# Interface changes in a minibinder against DNA polymerase III subunit delta

The binder covered two helical stretches and their adjoining loops on DNA polymerase III subunit delta from Erysipelotrichaceae, a surface where nonpolar side chains lay among charged ones. All structures and binding effects described here were predicted by computation, and none was measured experimentally.

Target sequence: MDKAQLKKTQPVVYRTLSHALTSGRIAHAYMFAGPKSANTKNTALLFIQSLFCPHPDEDGFACQECDSCRRLAAHDAADVKWIEKERIKKNDIARLQEQFSTTAVERNGKRVYVLDRFDKATPDSSNALLKFLEEPGTSLFGILLVENAANTLTTIQSRCQLIQFRPGSIAYVKNALKDLTDEESADMLARAGYSFEEAAALVTDETYPLIREEAKVFFENMHRITAVYRMQREVFPAKGEHTTRQWVNVWLIWLLYYIKHSGRSDVRFEQKVALVAIVTETLDLLVRPVDLALCLDKVYARIRKAVNL

Starting binder, 69 residues: DAELLEIYSGLRRAALALDEPDPDPERGIAALEAARRRVRRYSRGLDEDDREDVLARIRSIRRHWEALL

Modelled complex:
């Protein structure tokens, strides 16, 4: 994410951060709220680079070319700590507090922490952070990355400046993917709300074409009980290597594609409507961590009922 | 193989029944015990990894039914 791209895709965010940088009125904590497609994480990097860059532009943003900016992009700066776990726990916050209790600071004394997926953090970690936010500190800055600010404690929200991002452009992500994958994959992943970075990681993984093919084979054979049995036993067994929320989402996305674009005469309109509802409801459920094997067994049972309408 | 298909079909039915308007935990638990007995009788059709996978599914679905008690 560079400053030109931020200005184009998130003009309100751009102006808000520019004002903070040029006025010098930097809040002690920010909450960047938006879906992954909004690119809140790379915007946080740009903002951090701007706090440390010796060569800011007239809007206060970093040059992104100097040694400071390059070290920060590589996560190679002692005064900036990133916690990028799927679920932040109490000990992660405690470790952060220990790391910042030393007086080893850079030339201007700034220290920054970034908590990725903070709305997914444990309740104990949220309470630990509240204690950290309440301590006086003149050169310590926090950036909390969340999808939905409402999923955080109101006491934490009240101590953060909220920066609300809009969803990322489908057209941008689709166009960025066109050199990595086929047009259908680029379109489906962009419409599913993946960022470029997330979608690129998926389509370059060797598993992706296998899961896409499994969705096609299942769609073509879903009237047969043996197709469901194969999914349960061979494709997504409870302890399977690929039985993950990520690959189940890819499978569902492609199953939805095949359901919608089918010319099959043996799938009636009411069956198609039911199948679309089943798949979209399951995709919505998988936004959160769930028991995948249970979720899959339910979706298979619902599909079997729908094909027998 | 009809017995193996029935084991997996029973798991799907027991999982879906958790979403019924008035689920019956005692019936759900009994269905999972019936499935467990079928797995023990049908040991020749499953290798050890498949057997453990089916038993893990049974335990998971059973825990969800027990949570309704």
């Amino acid at each position: 994410m560079d400053k030109a791209q931020l200005k184009k895709t998130q003009p309100v965010v751009y102006r808000t951060l520019s004002h903070a940088l040029t006025s010098g009125r930097i809040a002690h904590a920010y909450m960047f709220a938006g879906p992954k497609s909004a690119n809140t994480k790379n915007t946080a990097l740009l903002f951090i680079q701007s706090l440390f860059c010796p060569h800011p532009d007239e809007d206060g943003f970093a040059c992104q070319e100097c040694d400071s900016c390059r070290r920060l992009a590589a996560h190679d700066a002692a005064d900036v700590k990133w916690i990028e776990k799927e679920r932040i726990k109490k000990n992660d916050i405690a470790r952060l507090q220990e790391q910042f209790s030393t007086t080893a600071v850079e030339r201007n004394g700034k220290r920054v922490y970034v908590l990725d997926r903070f709305d997914k953090a444990t309740p104990d970690s949220s309470n630990a952070l509240l204690k950290f936010l309440e301590e006086p500190g003149t050169s310590l800055f926090g950036i909390l990355l969340v999808e939905n600010a409402a999923n955080t404690l109101t006491t934490i929200q009240s101590r953060c400046q909220l920066i609300q991002f809009r969803p990322g452009s489908i057209a941008y992500v689709k166009n960025a993917l066109k050199d990595l994958t086929d047009e259908e994959s680029a379109d489906m992943l962009a419409r599913a709300g993946y960022s470029f970075e997330e979608a690129a990681a998926l389509v370059t993984d060797e598993t992706y074409p296998l899961i896409r093919e499994e969705a096609k084979v299942f769609f073509e054979n879903m009237h047969r009980i043996t197709a469901v049995y194969r999914m349960q036993r061979e494709v997504f067994p409870a302890k399977g290597e690929h039985t993950t929320r990520q690959w189940v989402n890819v499978w569902l996305i492609w199953l939805l594609y095949y359901i919608k674009h089918s010319g099959r005469s043996d799938v009636r309109f009411e069956q198609k409507v039911a199948l679309v509802a089943i798949v979209t409801e399951t995709l919505d459920l998988l936004v959160r961590p769930v028991d995948l094997a249970l979720c899959l067994d339910k979706v298979y049972a619902r599909i079997r009922k729908a094909v027998n309408l | 193989d009809a017995e193996l298909l029935e084991i997996y079909s029973g798991l799907r039915r027991a999982a879906l029944a958790l979403d019924e308007p008035d689920p019956d935990p005692e019936r759900g638990i009994a269905a999972l015990e019936a499935a467990r007995r079928r797995v023990r009788r049908y040991s020749r059709g499953l290798d050890e990894d498949d057997r453990e996978d089916v038993l893990a599914r049974i335990r998971s679905i059973r825990r969800h039914w027990e949570a309704l008690l």

Binder helix 1 ran from target Tyr229 across to Lys298, while helix 3 faced the target loops around Ala238 and Asp291. Each mutant was made from the baseline, the best design up to that point, and compared with it. All changes were in the binder.

## 1. Ser9Leu + Arg12Tyr

Ser9Leu + Arg12Tyr was predicted to weaken binding greatly. In helix 1, Ser9 had only grazed target Ile225, whereas Arg12 had lain against target Val228, Gln232, Asp297 and Tyr300 and hydrogen-bonded to Gln232. The mutant could not be placed reliably on the target, with the loss of the well-connected arginine the likelier cause.

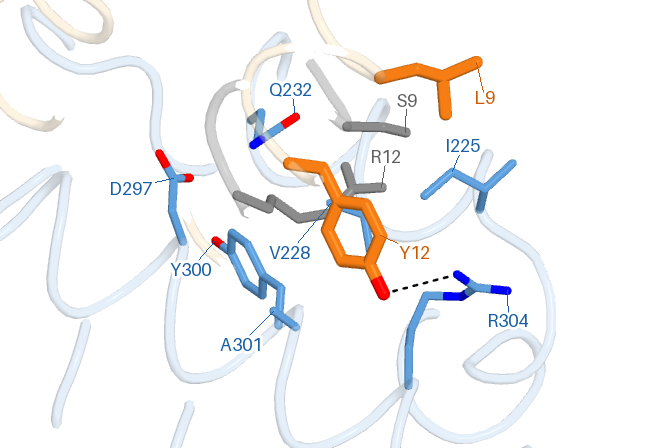
Arg12Tyr and Ser9Leu near target Ile225, Gln232 and Tyr300, with old side chains gray, new ones orange and target residues blue. Only one of the repeated predictions is pictured each time, with dashes for its possible hydrogen bonds; only those that persist from model to model count as bonds in the text.

## 2. Arg12Trp + Gly45Arg + Ser60Thr

Arg12Trp + Gly45Arg + Ser60Thr underperformed severely in silico and gave no dependable complex. Besides replacing Arg12, it altered helix 2 at the fringe of target Arg233 and a helix 3 serine hydrogen-bonded to target Asp291. A rigid indole may have fitted the arginine site poorly, or Arg45 may have repelled target Arg233.

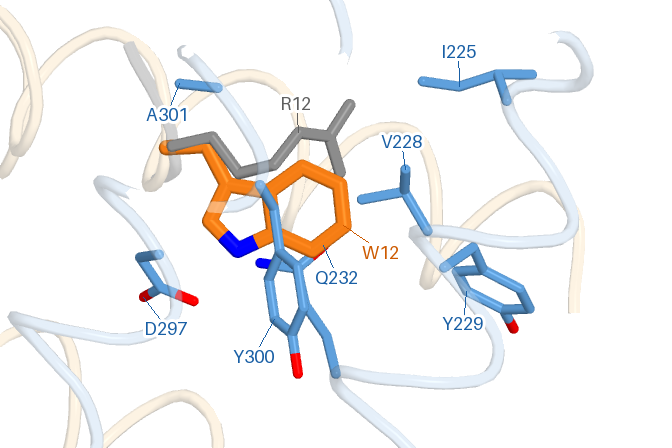
Arg12Trp, overlaid on the baseline pose, near target Val228, Gln232, Asp297 and Tyr300.

## 3. Arg13Val + Asp53Asn

Arg13Val + Asp53Asn was predicted to strengthen binding and became the baseline. Position 13 in helix 1 had no lasting target contact in either form. In helix 3, Asp53 had hydrogen-bonded to the target backbone at Ala238 and Lys239; Asn53 bonded to it at Gln232 and Ala238, still touching Pro237. An amide can donate as well as accept hydrogen bonds, which may have suited this backbone, although neither change was tested alone.

Elsewhere, binder Leu5 reached target Ile225, binder Tyr8 gained a backbone hydrogen bond with target Gln232, and binder Arg63 formed a salt bridge with target Asp291.

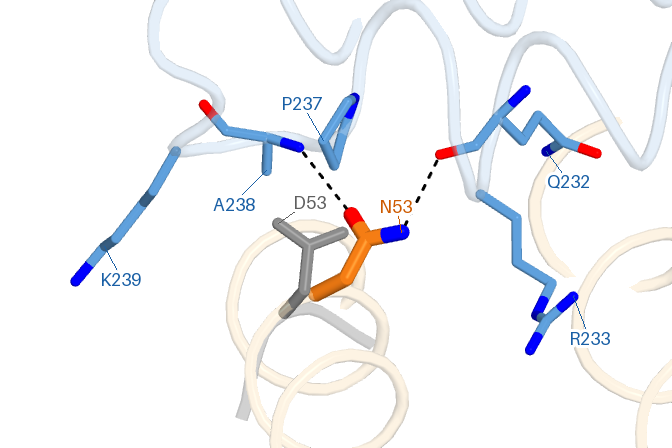
Asp53Asn beside target Gln232, Pro237, Ala238 and Lys239.

## 4. Tyr8Trp + Arg12Tyr

With Tyr8Trp + Arg12Tyr, predicted binding weakened sharply. Tyr8 in helix 1 had rested against target Tyr229, Gln232 and Arg233 and, like binder Arg12, had hydrogen-bonded to Gln232. No credible bound arrangement remained, suggesting that one or both new rings fitted badly around that glutamine.

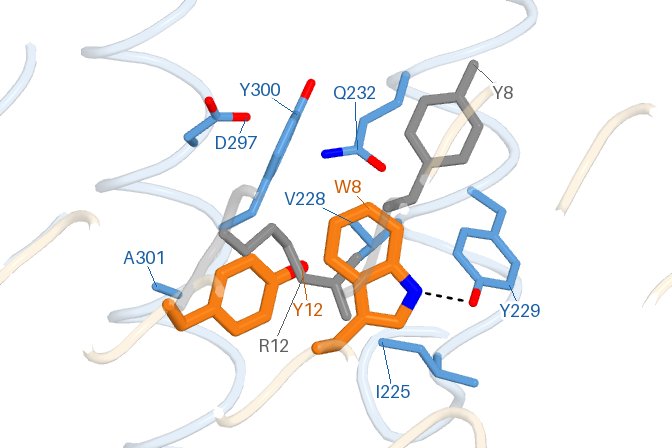
Tyr8Trp and Arg12Tyr near target Tyr229, Gln232 and Tyr300.

## 5. Leu5Ile + Ser60Thr

Leu5Ile + Ser60Thr outperformed the baseline in silico, and both changes were carried forward. In helix 1, Ile5 kept the leucine's contact with target Tyr229 but not with Ile225. Thr60 exchanged the serine's hydrogen bond to target Asp291 for close packing, and binder Arg57 gained contact with target Ala293.

The beta-branched side chains may have improved the fit, but their contributions were not separated. The result also suggested that Ser60Thr had not been the main liability in mutant 2.

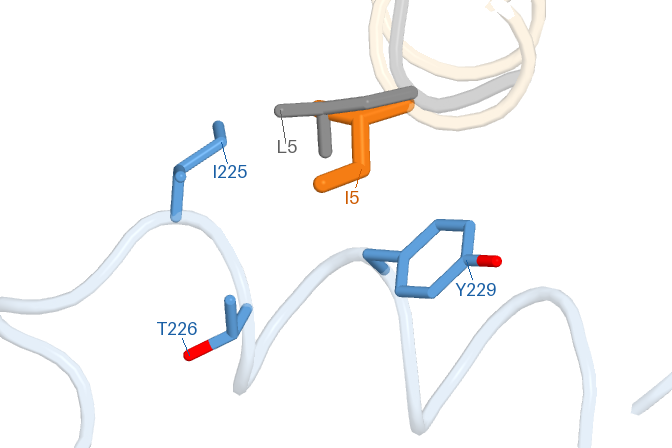
Leu5Ile beside target Ile225, Thr226 and Tyr229.

## 6. Ala14Gln + Trp65Gln

Ala14Gln + Trp65Gln underperformed by a wide margin in silico. Neither position, in helices 1 and 3 respectively, consistently touched the target before or after. Binder His64 nevertheless lost its hydrogen bond to target Asp291, binder Arg12 approached the like-charged target Arg304, and binder Thr60 met target Leu294. The effect was probably indirect, perhaps through altered packing of the binder's own helices.

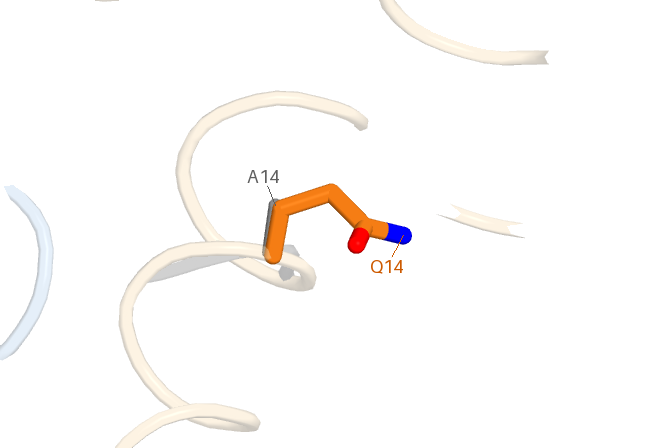
Ala14Gln, with no target residue close enough to be drawn.

## 7. Arg12Trp + Glu52Asp

Arg12Trp + Glu52Asp was predicted to weaken binding substantially, and the binder's placement became uncertain. Glu52 in helix 3 had only brushed target Lys239, and aspartate preserved its charge. The more plausible explanation was therefore the loss of Arg12 from its site between target Gln232 and Asp297.

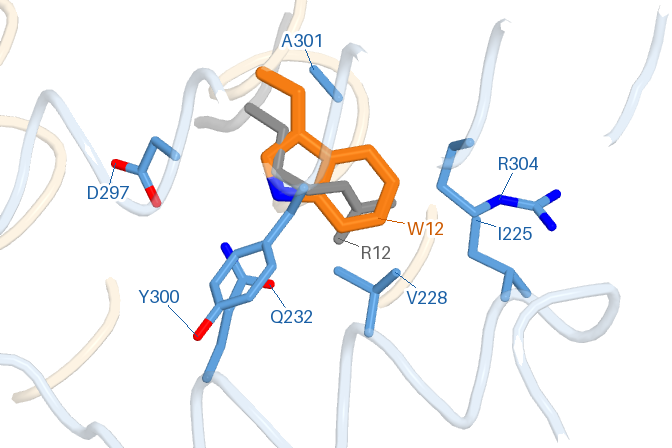
Arg12Trp among target Val228, Gln232, Asp297 and Tyr300.

## 8. Leu11Ser + Asn53Ser

In silico, Leu11Ser + Asn53Ser heavily underperformed the baseline, yielding no reliable complex. Leu11 in helix 1 had made marginal contact with target Asp297, while Asn53 had linked the target backbone at Gln232 and Ala238. Serine may have been too short for that link, and at position 11 it may have destabilized the helix.

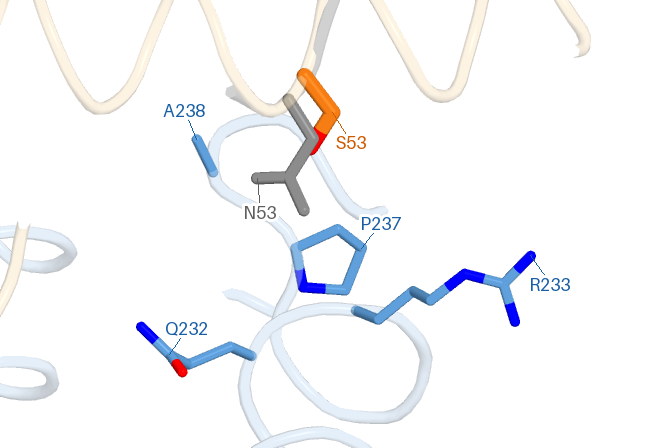
Asn53Ser, overlaid on the baseline pose, near target Gln232, Pro237 and Ala238.

## 9. Asn53Asp + Arg57Gly

Predicted binding was far weaker after Asn53Asp + Arg57Gly. Arg57 in helix 3 had hydrogen-bonded to the target backbone at Gln232 and Phe236, touched Ala293 and formed a salt bridge with Asp297. Glycine could supply none of these side-chain interactions, and no clear binding mode emerged. Since the starting design had accommodated Asp53, losing Arg57 probably mattered more.

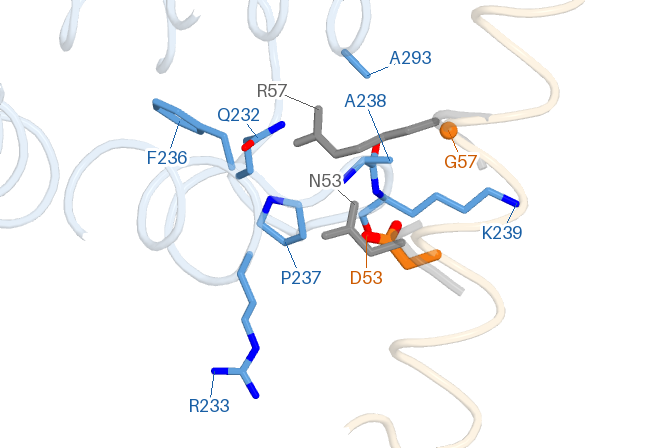
Asn53Asp and Arg57Gly, overlaid on the baseline pose, near target Gln232, Phe236, Ala238 and Ala293.

## 10. Ile5Tyr + Arg12Lys

Ile5Tyr + Arg12Lys underperformed badly in silico. Position 5 shifted its contact from target Tyr229 to Ile225. Lys12 touched target Val228 and Ala301 and sat near the positive Arg304, without the arginine's hydrogen bond to Gln232. Binder Tyr8 and Arg57 also lost their hydrogen bonds to that glutamine, and Arg57 left target Ala293. Positive charge alone thus seemed insufficient at position 12, though the bulkier Tyr5 could also have displaced the binder.

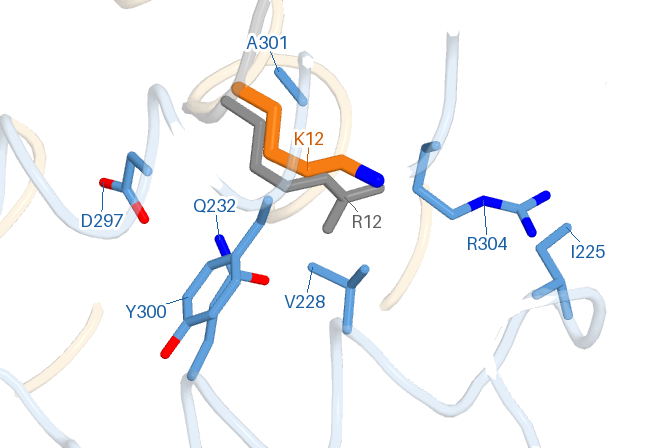
Arg12Lys near target Val228, Gln232, Ala301 and Arg304.

## 11. Tyr8Trp + Glu52Phe

Tyr8Trp + Glu52Phe was predicted to weaken binding severely and left the complex poorly defined. Tryptophan may have been too large for the tyrosine's place against target Tyr229, Gln232 and Arg233. Phe52 also removed a negative charge near target Lys239, although that contact had been slight.

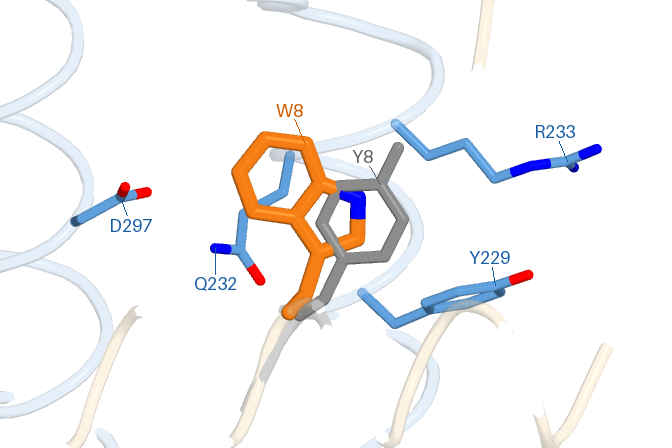
Tyr8Trp, overlaid on the baseline pose, near target Tyr229, Gln232 and Arg233.

## 12. Leu4Phe + Tyr8Trp + Ala34Asp

Leu4Phe + Tyr8Trp + Ala34Asp greatly underperformed in silico, with no trustworthy placement. Leu4 and Tyr8 in helix 1 had both leaned on target Tyr229, so larger side chains may have crowded it. Ala34 in helix 2 had made no lasting target contact, but a charge there could have disturbed the fold.

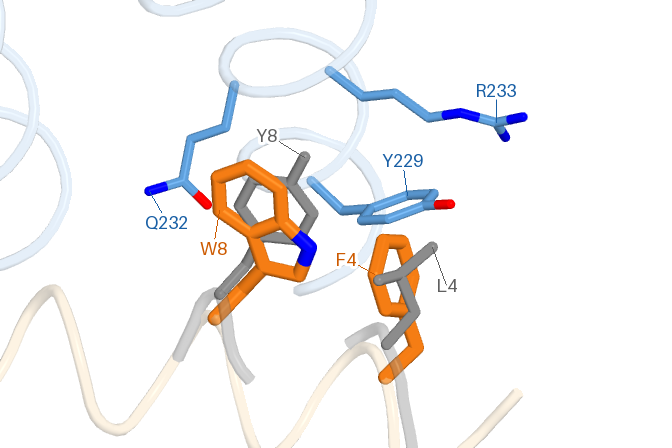
Leu4Phe and Tyr8Trp beside target Tyr229, Gln232 and Arg233.

## 13. Ala35Ile + Arg44Pro + Ala56Asp

Ala35Ile + Arg44Pro + Ala56Asp was predicted to strengthen binding, and the mutant replaced the baseline. Positions 35 and 44 in helix 2 remained outside the interface. In helix 3, Ala56 had scarcely reached target Ala238 and Lys239, whereas Asp56 settled against Lys239. Binder Leu4 gained contact with target Arg233 and binder Ile5 with target Ile225, while binder Ala15 parted from target Asp297.

An acidic side chain beside lysine plausibly helped, although no salt bridge was seen and the helix 2 changes may have contributed indirectly.

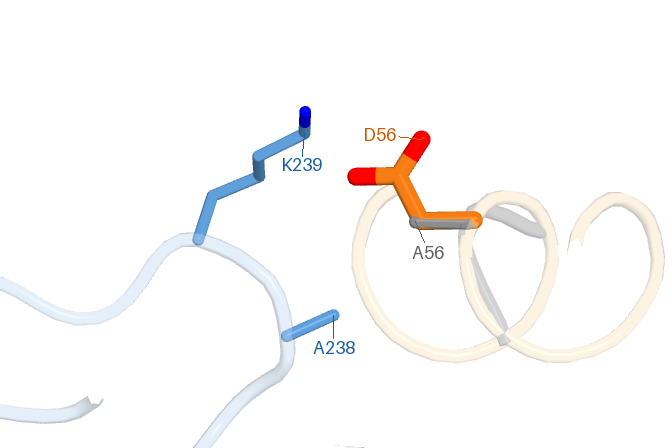
Ala56Asp beside target Ala238 and Lys239.

## 14. Arg12Gln + Leu16Lys

Arg12Gln + Leu16Lys sharply weakened predicted binding. Gln12 still touched target Val228 and Gln232 but lacked the hydrogen bond and the contacts with Asp297 and Tyr300. Further along helix 1, Lys16 kept the leucine's contacts with target Ala301 and Arg302 while bringing a positive charge near Lys305. Both shorter reach and charge repulsion may have contributed.

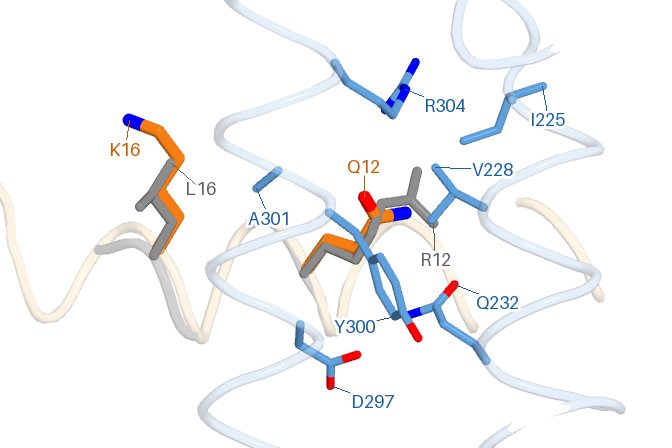
Arg12Gln and Leu16Lys near target Val228, Gln232, Tyr300 and Ala301.

## 15. Asn53Ser + Arg57Ala

Asn53Ser + Arg57Ala underperformed drastically in silico and could not be positioned with confidence. The original side chains had together hydrogen-bonded to the target backbone at Gln232, Phe236, Ala238 and Ala293, and Arg57 had paired with target Asp297. Because alanine favors helices, lost interactions seemed a better explanation for both position 57 mutants than glycine's flexibility alone.

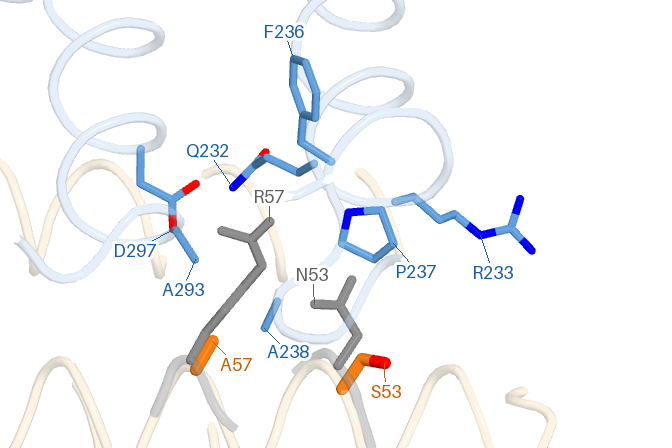
Asn53Ser and Arg57Ala, overlaid on the baseline pose, near target Gln232, Phe236, Ala238 and Asp297.

## The best design and the target's preferences

Mutant 13 was the best design and far outperformed the starting binder in silico. It carried Leu5Ile + Arg13Val + Ala35Ile + Arg44Pro + Asp53Asn + Ala56Asp + Ser60Thr.

Final sequence: DAELIEIYSGLRVAALALDEPDPDPERGIAALEAIRRRVRRYSPGLDEDDRENVLDRIRTIRRHWEALL

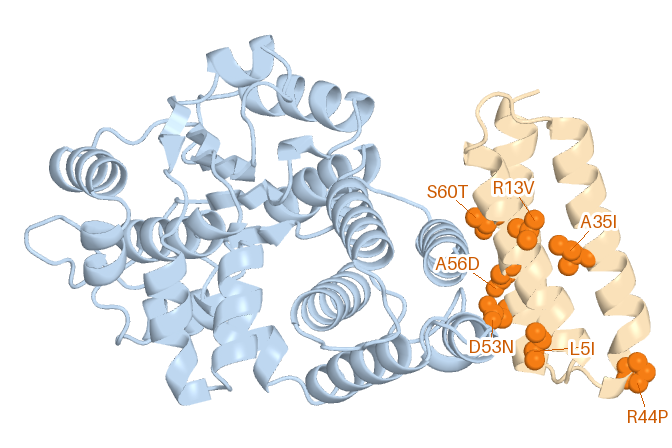
The final complex, with the target pale blue, the binder pale orange and side chains that differ from the start as orange spheres.

The predictions favored a binder that surrounded target Gln232 with hydrogen-bonding partners: tyrosine at position 8, arginine at 12, an amide at 53 reaching the target backbone, and arginine at 57 also pairing with target Asp297. Aliphatic residues flanked this center, with binder Leu4 and Ile5 on target Tyr229, Leu16 on target Ala301 and Leu18 on target Leu294. At the edges, binder Asp19, Asp50 and Asp56 complemented target Lys298, Arg233 and Lys239 respectively, while binder Thr60, Arg63 and His64 gathered around target Asp291.

Because changes always came in combination, individual preferences remained inferences. The predictions argued against tyrosine, tryptophan, lysine or glutamine at binder position 12, tryptophan at 8, very small side chains at 53 or 57, and positive charge near target Lys305. They also favored caution with residues outside the interface, such as binder Ala14 and Trp65, which may have supported the fold.